User: The target is the BIG2 domain-containing protein from an Actinomycetes bacterium.

Target sequence: MVEGRTIKAVTATGTCNLEVRTGTSVGYYPFYLGQGTQVVKQKIKKVKRGKPTSLTLKSNFGETIVYQSTSKRICTLVDNTLIGLTPGRCTITATAIGTDNYKEYKAKLGILITK

Starting nanobody, numbered sequentially along the chain: QVQLVESGGGPVEAGGSLRLSCAASGRTFGIVLFAWFRQAPGKEREFLSVLLWDDNLTSIADSVKGRFTMSRDPAKITVYLQMNGLKPEDTAVYYCAALSLDRDYSSPSAQTFDDWGQGTQVTVSS

The predicted pose of the binder on its target:
């Protein structure tokens, strides 16, 4: 019976051997570390024109999310602050770098700019 | 090109007021909005307010709503930030920025404001 213990990865990926000792017995149990997936929760769907709106700044792994507008006449961004210029569909890209421990994040977002 | 010159910063005691000015010159006809930002030591740049130039529509960040207001003088092509009830945590360099739609957007930079002032220091003592 295993009492609750936390296993923390000290390397990016690969196979680790867990050594378990019970009295005079020793067991070795391999397990596999996979690359993680970055998760970004961004729930904003509508923004009033001229109302500054903060988008999610960091992923679940703490990587800064870079936003770019692909609809420059509809909306603009400074850092993670969205400003609607003209009513319409604001399209933006959101990216965060990856590491050995987790994959890069890429997403396309659509936000409605209202009058 | 557009040049932005901020003024009105300086030392002020807590609870006091300051009015910052940002005068624009040069090719100003294309400007569609102005904004105010600040950056305190050791912190990331913080958005404060925006003014959409053509219809004088303003918005203020929630963190300073009720204390800060933004306005303009269209004859001088100048925007203002009125700051009331100042606190020590308002100590920062304050920046004015402008966005123009007649600029070339082929540059590799992120979608940001085209023109920035050099900043004005506001220091709030207790």
């Amino acid at each position: 019976m295993v009492e609750g213990r936390t296993i923390k990865a000290v390397t990016a990926t690969g196979t680790c051997n867990l050594e378990v000792r019970t009295g005079t017995s020793v067991g070795y149990y391999p397990f596999y570390l996979g690359q993680g997936t970055q998760v970004v929760k961004q729930k904003i769907k509508k923004v009033k024109r001229g109302k500054p709106t903060s988008l999610t700044l960091k992923s679940n792994f703490g990587e800064t999310i870079v936003y770019q507008s692909t609809s420059k006449r509809i909306c603009t961004l400074v850092d993670n602050t969205l400003i609607g210029l003209t009513p319409g569909r604001c399209t933006i890209t959101a990216t965060a770098i990856g590491t050995d421990n987790y994959k890069e994040y890429k997403a396309k977002l659509g936000i409605l700019i209202t009058k | 090109q557009v040049q932005l010159v901020e003024s009105g910063g300086g030392p002020v005691e807590a609870g006091g007021s300051l009015r910052l000015s940002c005068a624009a010159s040069g090719r100003t006809f294309g400007i569609v909005l102005f904004a105010w930002f600040r950056q305190a030591p050791g912190k990331e740049r913080e958005f404060l307010s925006v003014l959409l130039w053509d219809d004088n529509l303003t918005s203020i960040a929630d963190s300073v709503k009720g204390r800060f207001t933004m306005s303009r003088d269209p004859a001088k092509i100048t925007v203002y930030l009125q700051m009331n009830g100042l606190k020590p945590e308002d100590t920062a360099v304050y920046y004015c920025a402008a966005l123009s739609l007649d600029r070339d957007y082929s540059s590799p930079s992120a979608q940001t404001f085209d023109d920035w002032g050099q900043g004005t220091q506001v220091t709030v003592s207790s």

All structures and binding outcomes here are computer predictions, not measurements.

The first step is L52Y, in the binder's CDR2. What happens?

Reply: Leu52 has no contacts to assign, because the starting design cannot be placed reliably on the target. The swap is predicted to improve binding, making this variant the incumbent, the design to build on. Tyr52 hydrogen-bonds to the backbone of target Arg49 and Gly84 and rests against Arg49 and Gly50. Its ring and hydroxyl probably provide an anchor that leucine cannot.

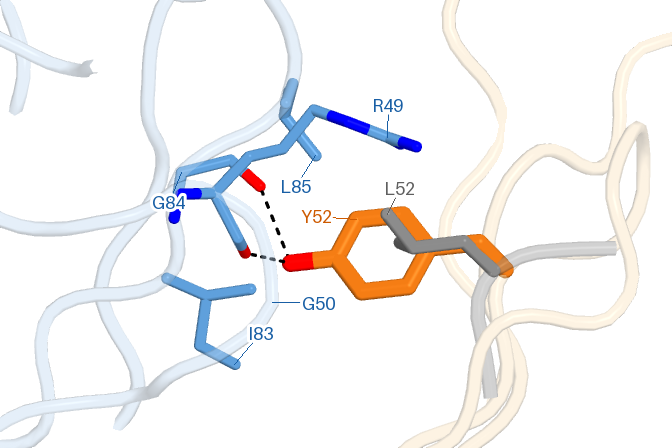
L52Y, with the old side chain gray, the new one orange, and target Arg49, Gly50, Ile83, Gly84 and Leu85 blue. Each close-up shows one of several predicted models, with close polar atoms joined by dashes; only those that persist from model to model count as bonds in the text.

User: What about D55G, in the same loop?

Reply: Asp55 forms a salt bridge with target Arg49. The variant is predicted to bind more weakly and is dropped. It has no reliable placement, perhaps because glycine removes the charge pair and loosens the loop.

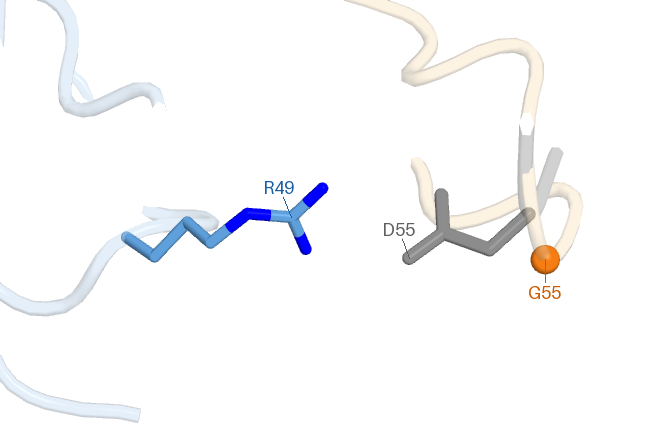
D55G beside target Arg49.

User: And S107D, in CDR3?

Reply: Ser107 makes no lasting contact with the target. Predicted binding is about the same, so the incumbent stays. Asp107 finds no steady partner either, and a new salt bridge between binder Asp54 and target Arg49 brings no clear benefit.

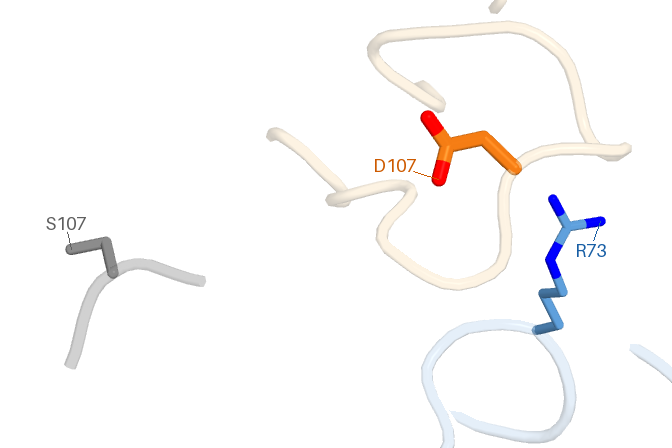
S107D near target Arg73, with the old binder overlaid on the new pose.

User: How does L33Y/T112V fare?

Reply: Leu33, in CDR1, lies against target Leu85, while Thr112, in CDR3, hydrogen-bonds to target Thr76 and the Leu77 backbone. This is a far poorer predicted binder and is set aside. No dependable pose emerges. Tyrosine may crowd the interface, and valine lacks threonine's hydroxyl, but either swap could be responsible.

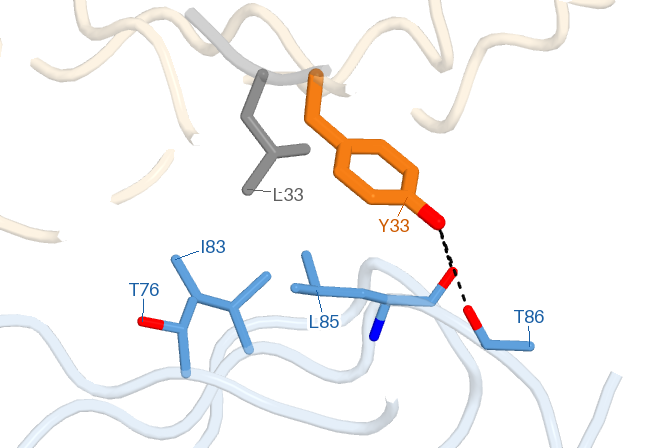
L33Y among target Thr76, Ile83, Leu85 and Thr86.

User: What does L99S/L101H do in CDR3?

Reply: Leu99 sits against target Thr76 and Leu85, and Leu101 grazes target Lys72 and Leu85. The pair is predicted to impair binding severely and is not kept. The binder's placement becomes uncertain, plausibly because the more polar side chains give up hydrophobic packing.

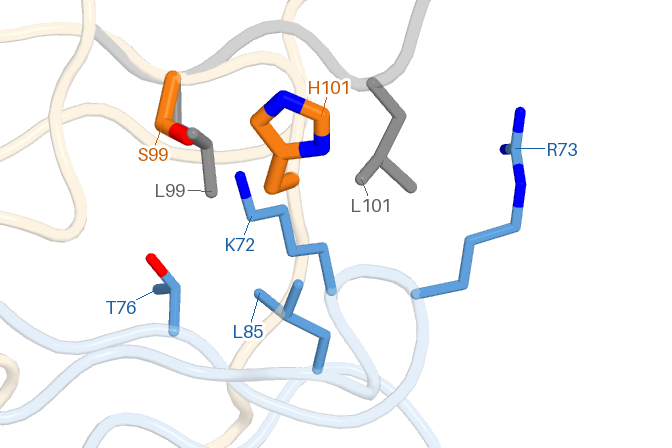
L99S/L101H overlaid on the earlier pose, with target Lys72, Arg73, Thr76 and Leu85.

User: And D55W/Y105E?

Reply: Asp55 pairs with target Arg49, whereas Tyr105, in CDR3, has no consistent partner. The variant is predicted to bind far more weakly, so the incumbent holds. There is no trustworthy pose to inspect. Losing the Asp55 charge again is a likely contributor, though Glu105 may also matter.

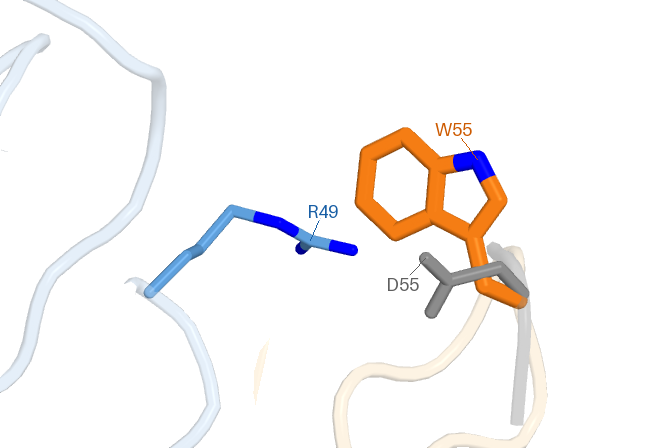
D55W overlaid on the earlier pose, beside target Arg49.

User: What comes of A110K, in CDR3?

Reply: Ala110 only brushes target Gln68. Predicted binding is essentially unchanged, and the swap is not adopted. Lys110 makes no persistent contact, which suggests that its charge stays in solvent.

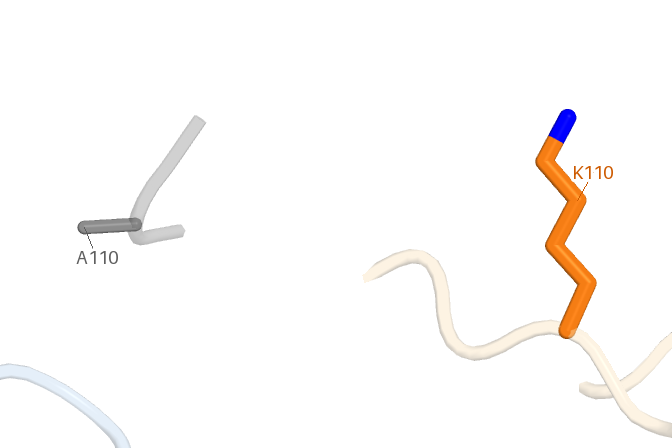
A110K, with the old binder overlaid on the new pose and no target residue close enough to draw.

User: Next door is Q111S/T112S. What is the result?

Reply: Gln111 has no stable contact, and Thr112 hydrogen-bonds to target Thr76 and the Leu77 backbone. This variant is predicted to bind more tightly and becomes the incumbent. Ser111 remains unengaged. Ser112 bonds through its backbone to target Thr76, and both packs against target Leu77 and Val78 and hydrogen-bonds to their backbone. Binder Asp54 also gains a salt bridge to target Arg49. Smaller side chains may let the loop settle closer to this strand, although the step does not separate the two swaps.

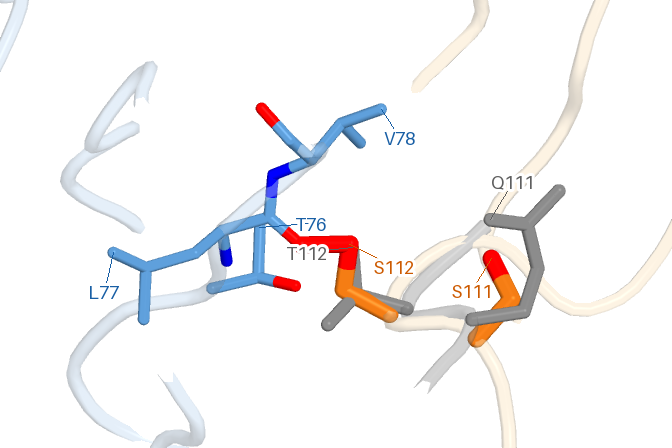
Q111S/T112S alongside target Thr76, Leu77 and Val78.

User: How about S59D/L99A?

Reply: Ser59, in CDR2, hydrogen-bonds to the backbone of target Gly50 and touches target Pro52. Leu99 covers target Thr76 and Leu85. The result is a much poorer predicted binder, and it is discarded. It cannot be placed with confidence. Aspartate cannot normally donate a hydrogen bond as serine does, and alanine offers little packing surface, so both are suspects.

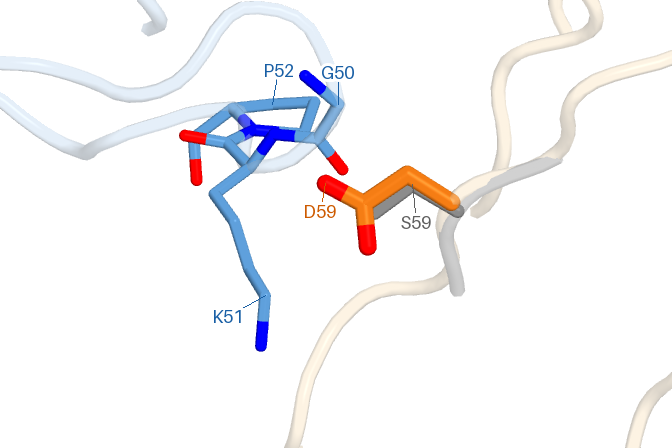
S59D overlaid on the earlier pose, with target Gly50, Lys51 and Pro52.

User: What follows from Y105D/F113I, in CDR3?

Reply: In this incumbent, Tyr105 leans on target Lys72, and Phe113 on target Val78 and Ile83. Together the swaps are predicted to improve binding, and both carry forward. Asp105 just reaches target Arg73, while Ile113 keeps the Val78 contact alone. These sparser contacts do not explain the gain, though an acid may suit the positive charge nearby.

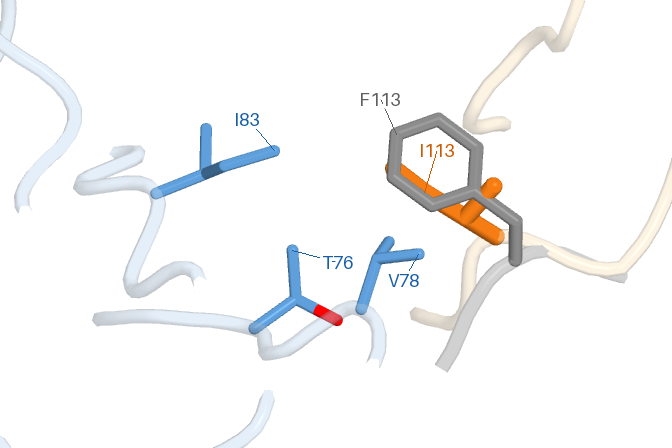
F113I with target Thr76, Val78 and Ile83.

User: And V50F/L101W?

Reply: Val50, in CDR2, rests on target Pro52, and Leu101 skims target Arg73. The variant is predicted to bind more weakly, leaving the incumbent in place. Phe50 spreads over target Gly50, Pro52 and Ile83, and Trp101 lies against Arg73. Binder Tyr52 trades its hydrogen bond to the target Arg49 backbone for one to Gly50. The added bulk may therefore shift an existing anchor.

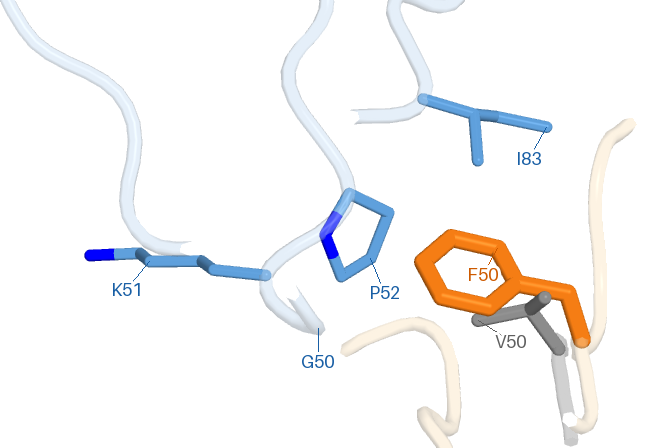
V50F with target Gly50, Lys51, Pro52 and Ile83.

User: What does L33I/R103P do?

Reply: Leu33 now has only glancing contact with target Ile83 and Leu85, as does CDR3's Arg103 with target Arg73. This is a better predicted binder and the new incumbent. Ile33 nestles against Ile83 and Leu85, while Pro103 still only grazes Arg73. Binder Leu101 now meets target Lys72, and binder Asp105 gains a salt bridge to Lys72 and a backbone hydrogen bond to Arg73. Isoleucine may fit the hydrophobic patch better, and proline may steady CDR3, but neither effect is isolated.

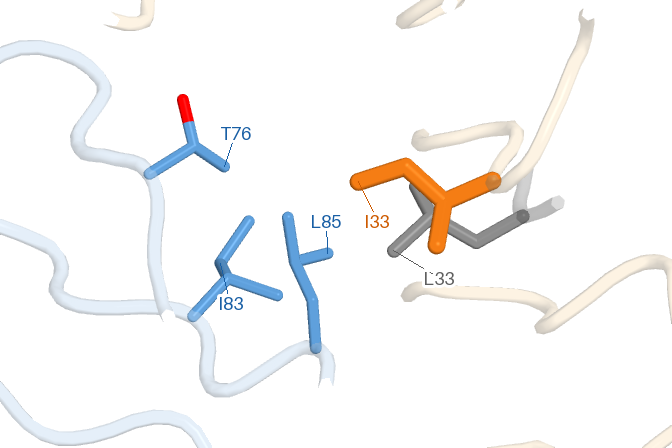
L33I with target Thr76, Ile83 and Leu85.

User: What about I33L/S109P?

Reply: Ile33 packs against target Ile83 and Leu85, and Ser109, in CDR3, hydrogen-bonds to target Lys72. The pair is predicted to impair binding greatly and is rejected. Leu33 returns to a light touch. Pro109 contacts Lys72 and bonds to it through the backbone, but the binder loses the Asp105 salt bridge, along with packing at target Pro52 and Gln68. Looser contact at position 33, a loop reshaped by proline, or both could account for this.

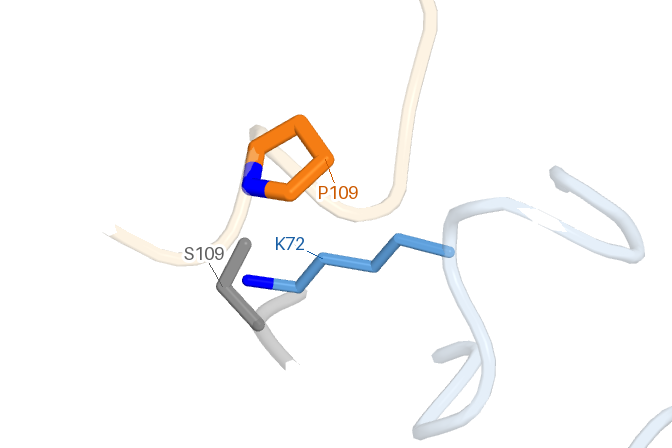
S109P beside target Lys72, with the old binder overlaid on the new pose.

User: And S111Q by itself?

Reply: By now Ser111 shares a backbone-to-backbone hydrogen bond with target Ser69, touches target Lys72 and Thr76, and hydrogen-bonds to Thr76. Predicted binding hardly moves, so serine stays. Gln111 keeps the Ser69 and Lys72 contacts, but both it and binder Ile113 lose touch with Thr76. The backbone seems to matter more than the side chain here, hinting that T112S drove the earlier joint gain.

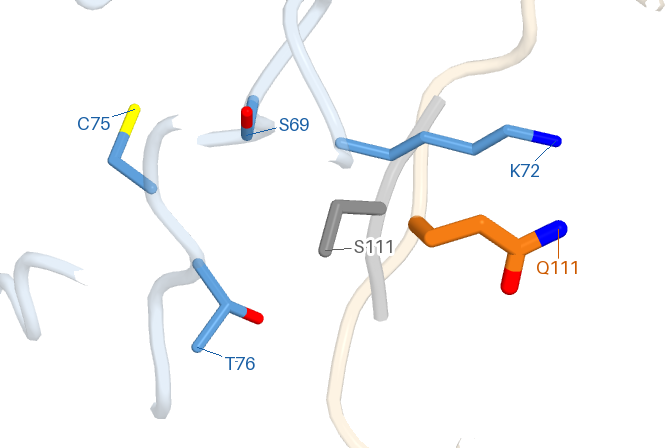
S111Q with target Ser69, Lys72, Cys75 and Thr76.

User: How does D55N/L99K turn out?

Reply: Asp55 holds its salt bridge with target Arg49, and Leu99 lies on target Thr76 and Leu85. This variant is predicted to bind much more weakly and is dropped. Asn55 scarcely reaches Arg49. Lys99 touches and hydrogen-bonds to Thr76 but leaves Leu85, and binder Leu101 and Asp105 lose their packing and salt bridge with target Lys72. New backbone bonds from binder Pro108 do not compensate. Removing an acid and adding a base probably suits this positively charged surface poorly.

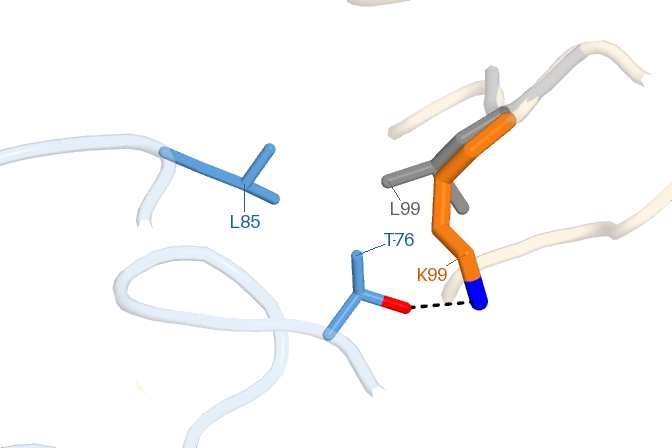
L99K with target Thr76 and Leu85.

User: And L99F/D104G?

Reply: Leu99 contacts target Thr76 and Leu85, while Asp104, in CDR3, brushes target Arg73. The variant is a poorer predicted binder, so the incumbent remains. Phe99 keeps both partners, and Gly104 has no steady one. Despite some new packing elsewhere, the binder loses the Asp54 salt bridge, the Ser111 bond to target Ser69 and the Ala110 contact with target Gln68. A larger ring or a more flexible loop may shift the whole fit.

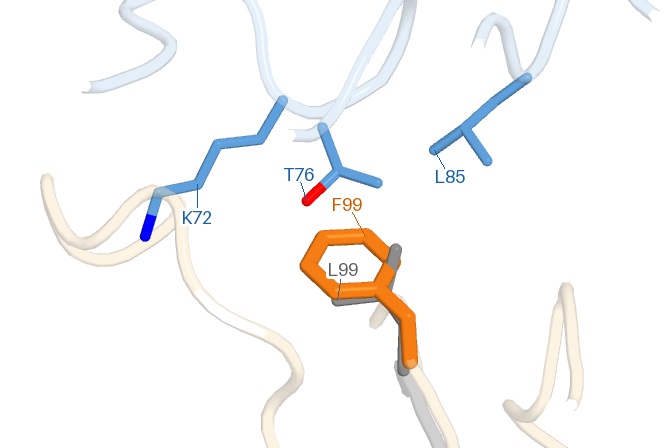
L99F with target Lys72, Thr76 and Leu85.

User: Which design comes out best overall?

Reply: It is the incumbent carrying L33I/L52Y/R103P/Y105D/Q111S/T112S/F113I, which has a confidently modelled interface and is predicted to bind far more tightly than the start.

Final sequence: QVQLVESGGGPVEAGGSLRLSCAASGRTFGIVIFAWFRQAPGKEREFLSVLYWDDNLTSIADSVKGRFTMSRDPAKITVYLQMNGLKPEDTAVYYCAALSLDPDDSSPSASSIDDWGQGTQVTVSS

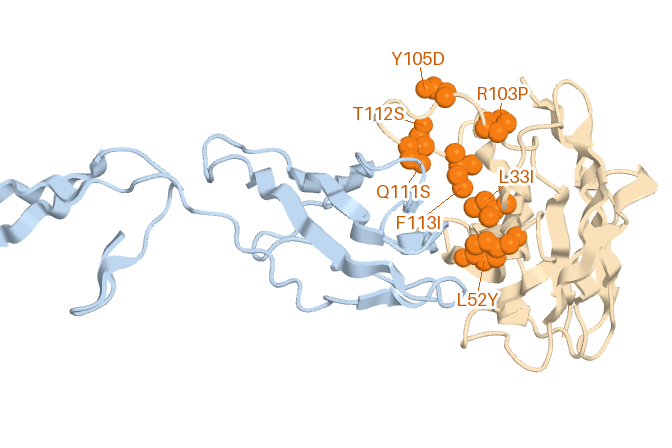
The final complex, with the target pale blue, the binder pale orange and side chains that differ from the start as orange spheres.

User: What does this target want from a binder?

Reply: The predictions favor a hydrophobic center flanked by charge pairs. Binder Ile33, Leu99 and Ile113 supply medium-sized aliphatic side chains for target Thr76, Val78, Ile83 and Leu85, with framework Phe37 and Trp116 also on Val78. Around them, binder Asp54 and Asp55 pair with target Arg49, Asp105 with target Lys72, and Arg45 with target Asp79.

They also favor hydrogen bonds to the target's backbone, from binder Ser59, Ser111 and especially Tyr52, the only swap predicted to improve binding by itself. Binder positions 107, 110 and 111 tolerate the alternatives tried.

The predictions argue against removing the acid at binder position 55 or replacing Leu99 with a small, charged or aromatic residue. Aromatics at 33, 50 and 101, aspartate at 59 and proline at 109 also look risky. Except at position 55, these warnings come from paired swaps, so the individual blame is uncertain.